User: How can a nanobody grip a helical surface where small nonpolar side chains lie among polar and charged ones? The target is the terminase small subunit from an Alphaproteobacteria bacterium.

Target: MTDAAKNNQEIDQELDALATIIKRAERDLADDKMLTIGGLPERTQAVCAKVAEMPVEDGRQYTARLNALISELDTLGKNIASQQQDLLERLTKMDDENPAQNEPEQNGPGQT

Starting nanobody: QVQLVESGGGLVQPGRSLRLSCAASGYATKFLLMAWYRQAPGKQRELVASIDMFGETDYADSVKGRFTISRDNGKNTVYLQMNSLKPEDTAVYYCNVANLSYWGQGTQVTVSS

Here is the predicted structure of the unmutated complex.
Amino acid sequence: MTDAAKNNQEIDQELDALATIIKRAERDLADDKMLTIGGLPERTQAVCAKVAEMPVEDGRQYTARLNALISELDTLGKNIASQQQDLLERLTKMDDENPAQNEPEQNGPGQT
Amino acid sequence: QVQLVESGGGLVQPGRSLRLSCAASGYATKFLLMAWYRQAPGKQRELVASIDMFGETDYADSVKGRFTISRDNGKNTVYLQMNSLKPEDTAVYYCNVANLSYWGQGTQVTVSS
Repeated sequence: MTDAAKNNQEIDQELDALATIIKRAERDLADDKMLTIGGLPERTQAVCAKVAEMPVEDGRQYTARLNALISELDTLGKNIASQQQDLLERLTKMDDENPAQNEPEQNGPGQT
Repeated sequence: QVQLVESGGGLVQPGRSLRLSCAASGYATKFLLMAWYRQAPGKQRELVASIDMFGETDYADSVKGRFTISRDNGKNTVYLQMNSLKPEDTAVYYCNVANLSYWGQGTQVTVSS
């Protein structure tokens, strides 16, 4: 197996691994499990950098997969952040003992 | 997260030039296939020019020889140099990545005497 063929195999394996991890994370998020994005941005950056070091004609075969990974990871990160913000809002609303300045008098019991 | 912001539009006379900028932010933005699209009133959005992570470019036939796309990865910015502008180039111009579903506000280019 040539050095170029080994490099392509390593890139293919890492892209497949990242796609699998993101798909699992999306399922976990849909099940309301609390997630962090972890090291996925760093791993994605690393595989992108390896493709960028390839000759153009070899690297171009991966551009669509790289763009899909970046966009899927961006969406996942936004959805995790949204989940965390929703949780924070619920916890802040439940803690009435020291209400924020914008809710000093109007925590209405009739809305619960 | 990836964000794209367009700027540089304006009102110009036919034959003049404009340079649009697309400022990108977020991780891995220098590896994205970046493109300029445009949409004139009552028309479908069309691809104008694209540039990949290797600097390879592509252009719609209607703008070849007049428009030049470029990128500066040090500034995370993609440019569209538009020369010899015609009234037919009047549109809202958007930068985007082909696989992202997010579109910015765009920047208006109006070519009129």

Model: It needs to cover the nonpolar patches while leaving polar groups with partners or water. All structures and binding outcomes here are computed, not measured. Numbering is sequential along each chain, and mutations always refer to the binder.

User: In CDR1, F31 rests on target C48, A49 and A52. Is F31I predicted to bind more strongly than the start?

Model: No, far more weakly. No reliable pose emerges. Isoleucine may lack the breadth to cover these small residues.

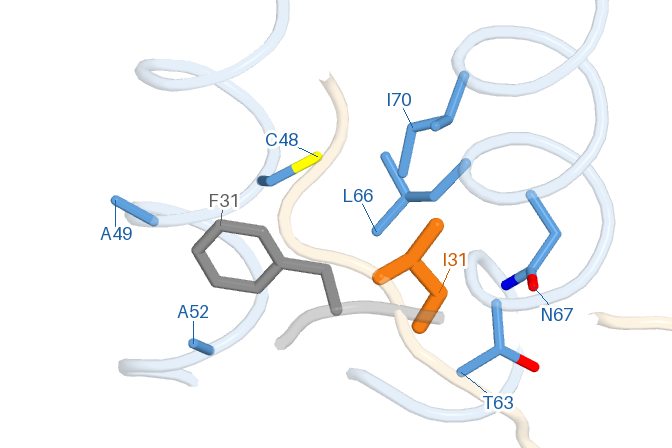
F31I overlaid on the earlier pose near C48, A49 and A52, with the old side chain gray, the new orange and target residues blue. The close-ups each come from a single predicted structure, whose polar contacts are dashed; the text goes by what most predictions agree on, which may be fewer bonds.

User: Also in CDR1, Y27 contacts target P41, I70 and L73 and hydrogen-bonds to I70's backbone, while A28 touches I70. Can I order Y27F/A28Q without expecting to lose binding?

Model: No, predicted binding drops sharply, and the placement is uncertain. The missing hydroxyl or the bulkier glutamine could be responsible.

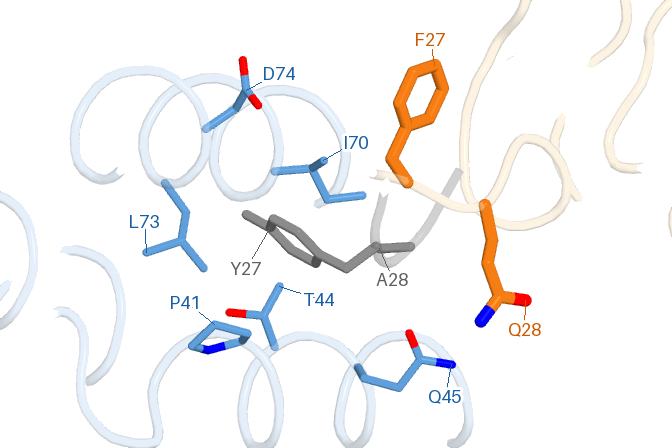
Y27F/A28Q overlaid on the earlier pose near target P41, I70 and L73.

User: CDR2's M53 lies against target V51, A52, T63 and L66. Is modelled binding gained or reduced with M53L?

Model: Greatly reduced. Leucine retains only A52, and binder L32 loses target N67. Methionine's flexible, unbranched chain probably reaches where leucine cannot.

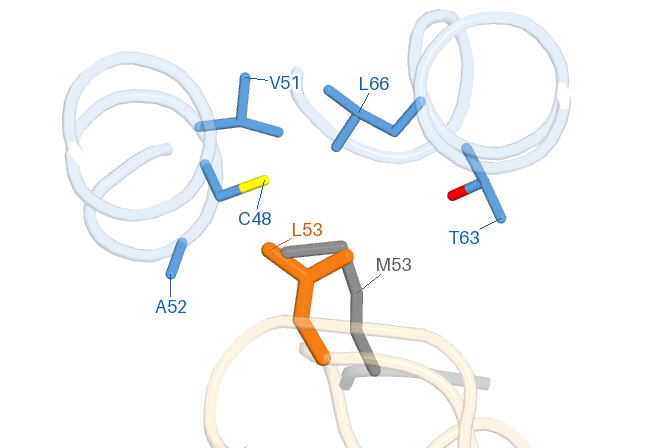
M53L beside target V51, A52, T63 and L66.

User: Back to Y27, on target P41, I70 and L73. Is Y27W predicted to be the better binder?

Model: Yes, and it becomes the running best. Tryptophan meets target P41, T44 and Q45, giving up I70 and L73. Binder F31 gains a backbone hydrogen bond to target N67, and Y102 meets target D74, while the binder's N-terminus loses some packing. The broader ring plausibly covers this helix better.

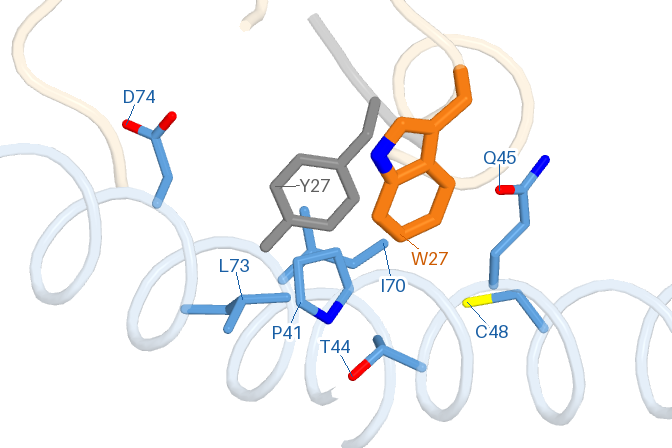
Y27W near target P41, T44, Q45 and I70.

User: With W27 kept, M53 still sits by target T63 and L66, and F54 spans V51, V56, G59, R60 and T63. Is M53T/F54N tolerated without predicted loss of affinity?

Model: No, the computed loss is large, with no dependable pose. Two smaller polar residues probably leave this patch poorly covered.

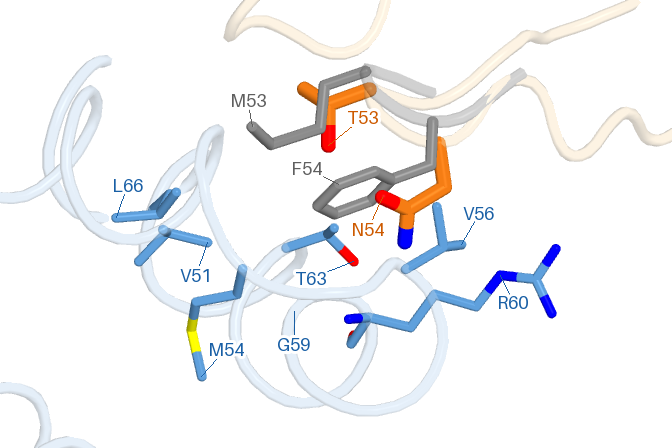
M53T/F54N overlaid on the earlier pose near target V51, V56, T63 and L66.

User: F31 covers target C48, A49 and A52, its backbone bonded to N67. Is F31S predicted to outdo the running best?

Model: No, it is far weaker. Serine reaches only C48. Binder W27 picks up target I70 and L73, but Y102 loses target D74. The shifted contacts apparently cannot replace the ring.

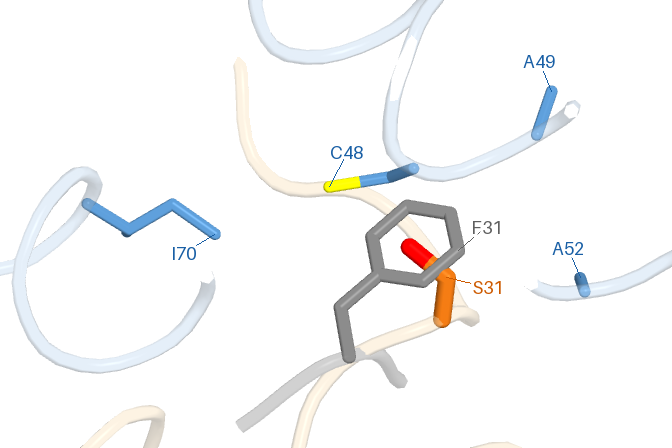
F31S beside target C48, A49 and A52.

User: For that same F31 patch, can I order F31I, now alongside W27, and expect binding to hold?

Model: No, predicted binding again falls steeply, without a credible pose. Being hydrophobic seems insufficient here.

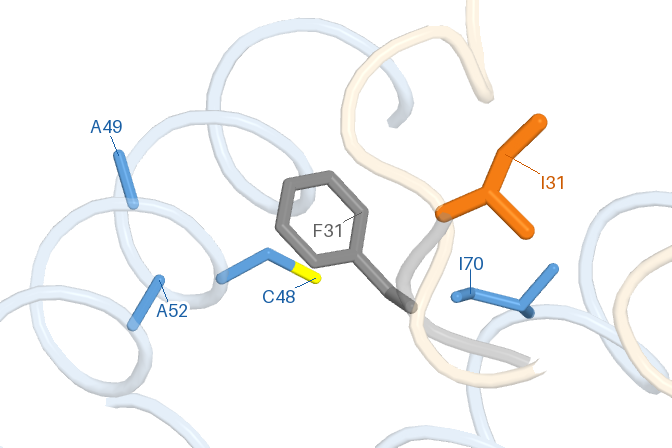
F31I beside target C48, A49, A52 and I70.

User: CDR3's L100 touches target S71. Does L100D raise or lower predicted binding?

Model: Neither; it is about unchanged, so leucine stays. Aspartate finds no lasting contact, suggesting that this packing contributes little.

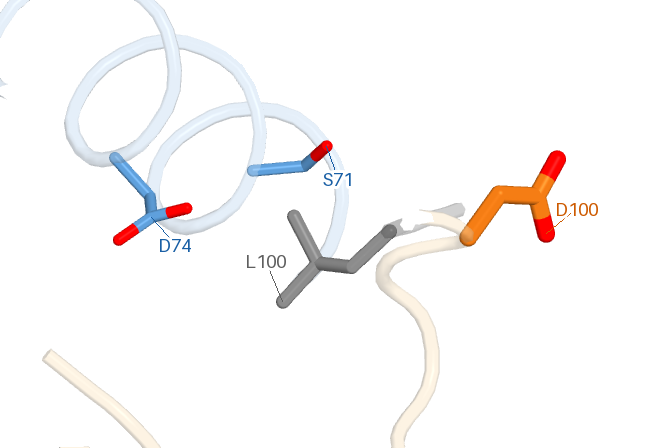
L100D near target S71 and D74.

User: W27 covers target P41, T44 and Q45, and F54 the stretch around V56 and R60. Is W27E/F54D predicted to be better?

Model: No, much worse, and no trustworthy pose forms. Swapping both rings for carboxylates likely sacrifices packing and makes burial costly.

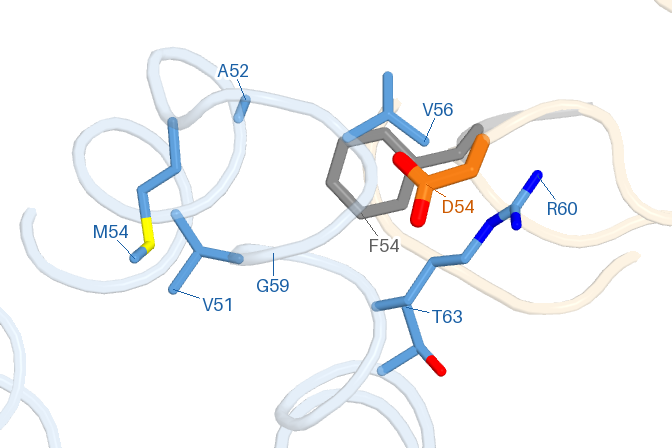
F54D overlaid on the earlier pose near target V56, G59 and R60.

User: L33 in CDR1 and N99 in CDR3 make backbone hydrogen bonds to target N67 and S71, respectively. Does modelled affinity survive L33D/N99A?

Model: Yes, it even improves, and both carry forward. Both backbone bonds persist, D33 adds a side-chain hydrogen bond to N67, and both residues nestle against N67, although binder F31 loses its bond there. A carboxylate suits asparagine's amide, and alanine may leave it room, but their contributions cannot be separated.

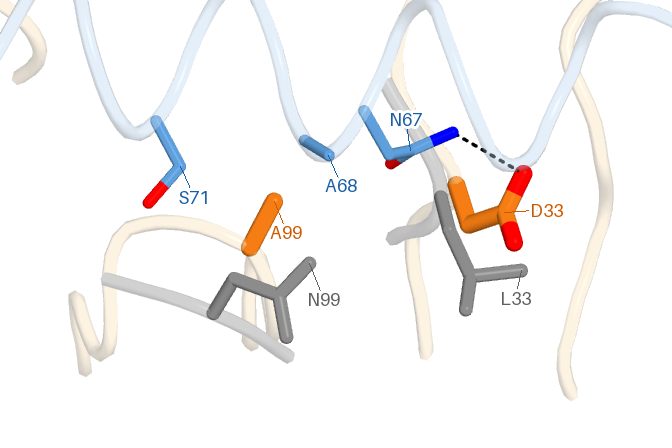
L33D/N99A beside target N67, A68 and S71.

User: Given W27's packing on target P41, T44 and Q45, is W27H a stronger binder in the predictions?

Model: No, weaker. Histidine only grazes Q45. Its smaller, more polar ring probably covers too little.

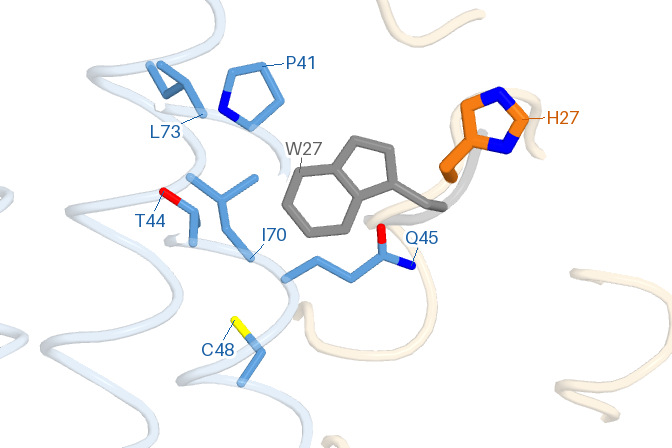
W27H near target P41, T44 and Q45.

User: CDR2's E56 packs and forms a salt bridge with target R60; CDR3's Y102 packs and hydrogen-bonds with target K78. Can I order E56D/Y102E without an expected loss?

Model: Yes, predicted binding improves, making this the running best. D56 keeps the salt bridge, E102 only brushes K78, and binder D52 loses its bridge to R60. Acidic groups suit these basic neighbours, but the contacts don't explain the gain.

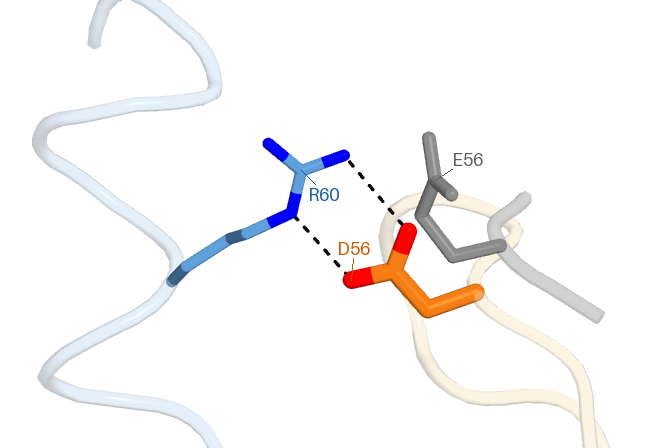
E56D beside target R60.

User: CDR1's L32 contacts target N67 and I70, and D33 bonds to N67 through backbone and side chain. Is computed binding gained or reduced with L32I/D33E?

Model: Sharply reduced. I32 keeps both contacts, but E33 holds only the backbone bond. Glutamate may be too long for N67, though isoleucine's branching could also matter.

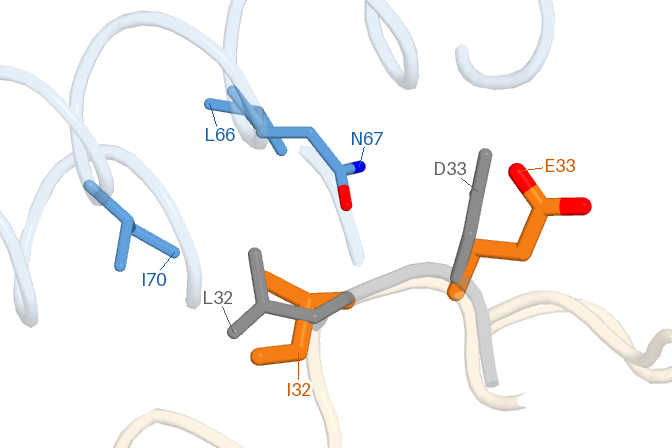
L32I/D33E beside target N67 and I70.

User: A99 sits against target N67, its backbone bonded to S71. Is A99L the better predicted binder?

Model: No, far worse. Leucine touches N67 and A68 but loses the S71 bond. The binder's N-terminus gains contacts, while its F31 and M53 lose target A52 and L66, respectively. Extra bulk may shift the whole binder.

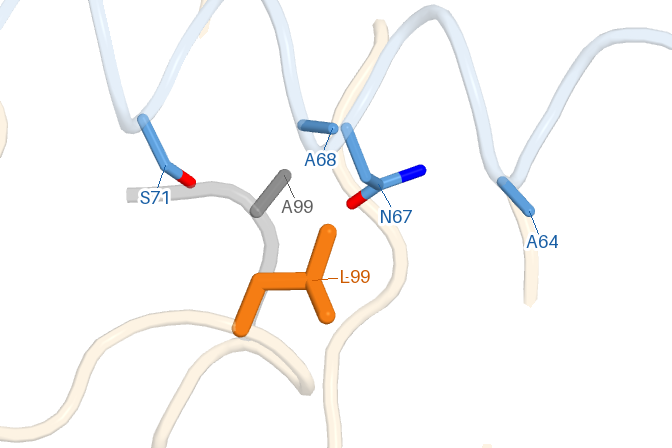
A99L near target N67, A68 and S71, with the old binder overlaid on the new pose.

User: CDR2's D52 skims target T63, and A99 meets N67 and S71. Is D52T/A99H tolerated, by predicted affinity?

Model: No, much is lost. T52 has no persistent contact, H99 keeps alanine's contacts, and binder M53 loses target L66. Crowding at 99 is plausible, but either mutation could contribute.

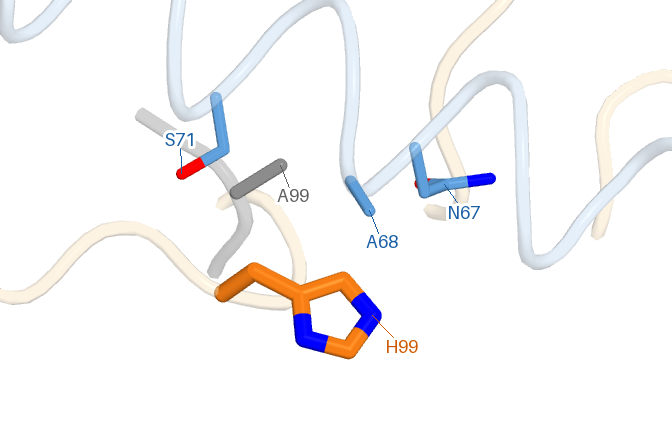
A99H beside target N67, A68 and S71.

User: With F31 on target C48, A49 and A52, and A99 by N67 and S71, is F31Y/A99D modelled as stronger?

Model: No, weaker. Y31 loses A52, and D99 merely brushes A68 and S71, without the backbone bond. Added polarity or size at either position may disturb the fit.

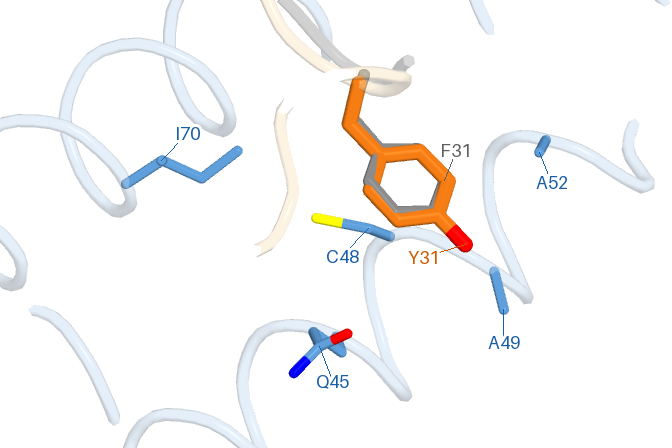
F31Y beside target C48, A49 and A52.

User: Since D52 hardly contacts target T63, can I order D52L and expect no loss?

Model: No, predicted binding drops. Leucine's contact is equally faint, and binder M53 and F54 both lose T63. Aspartate may help shape the loop that presents them.

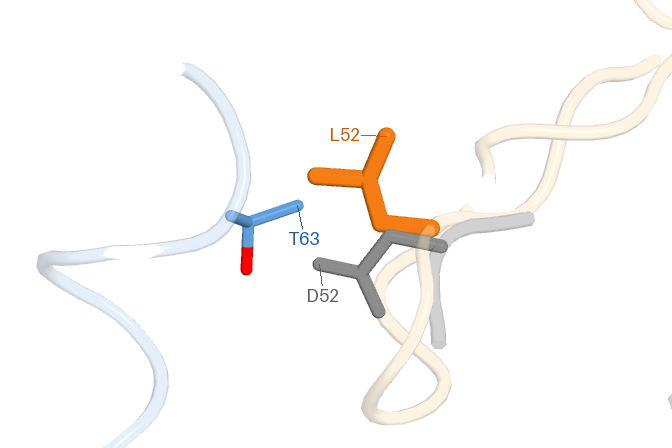
D52L near target T63.

User: W27 now rests on target T44 and Q45, and F31 on C48, A49 and A52. Which way does W27R/F31M move predicted binding?

Model: Far down, with no convincing pose. Flexible chains probably substitute poorly for these broad, rigid rings.

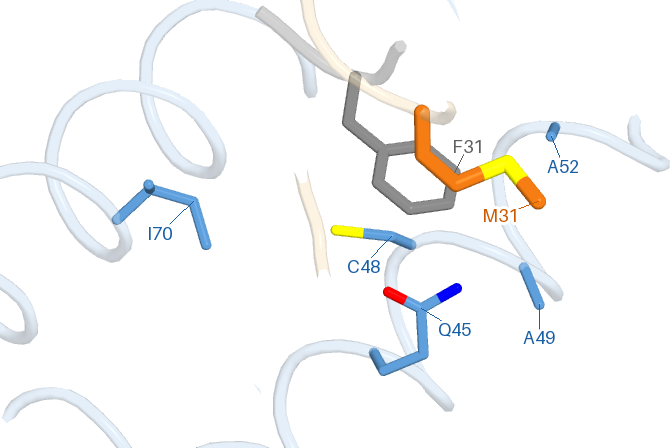
F31M near target C48, A49 and A52.

User: M53 contacts target A52, T63 and L66, while F54 spreads from V51 to T63. Is M53Q/F54R predicted to be better?

Model: No, far worse, and the pose is unresolved. Polar groups likely suit this patch badly, and arginine could repel target R60.

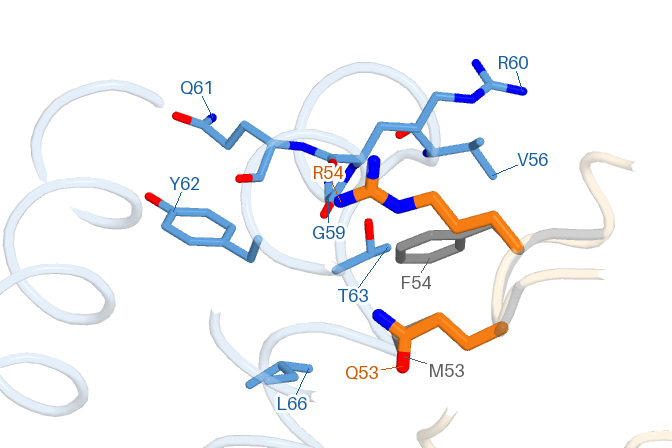
M53Q/F54R overlaid on the earlier pose near target V56, R60, T63 and L66.

User: Which design is best overall, and what does this target want?

Model: Y27W/L33D/E56D/N99A/Y102E, predicted to bind far better than the start, with a confidently modelled interface.

Its sequence: QVQLVESGGGLVQPGRSLRLSCAASGWATKFLDMAWYRQAPGKQRELVASIDMFGDTDYADSVKGRFTISRDNGKNTVYLQMNSLKPEDTAVYYCNVAALSEWGQGTQVTVSS

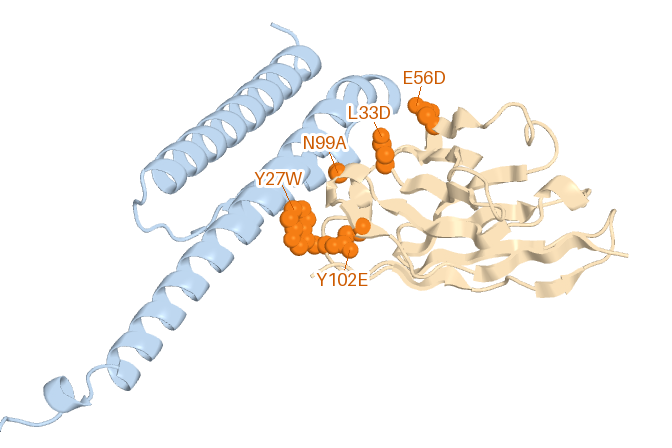
The final complex, with the target pale blue, the binder pale orange and side chains that differ from the start as orange spheres.

The predictions favor large nonpolar side chains over the target's helices: binder W27 on T44 and Q45, F31 on C48, A49 and A52, M53 reaching T63 and L66, and F54 spread around V56 and G59. Binder A28 and L32 cover target I70.

Around target N67, they favor a short hydrogen-bonding acid at binder 33 with a small alanine at 99. Binder D56 pairs with target R60, and E102 lies near K78, although those two mutations were only assessed together. Binder 100 appears permissive, whereas D52 seems worth keeping despite scant contact.

The predictions argue against shrinking the rings at 27 and 31, branching at 53, polar replacements across 53 and 54, and bulk at 99.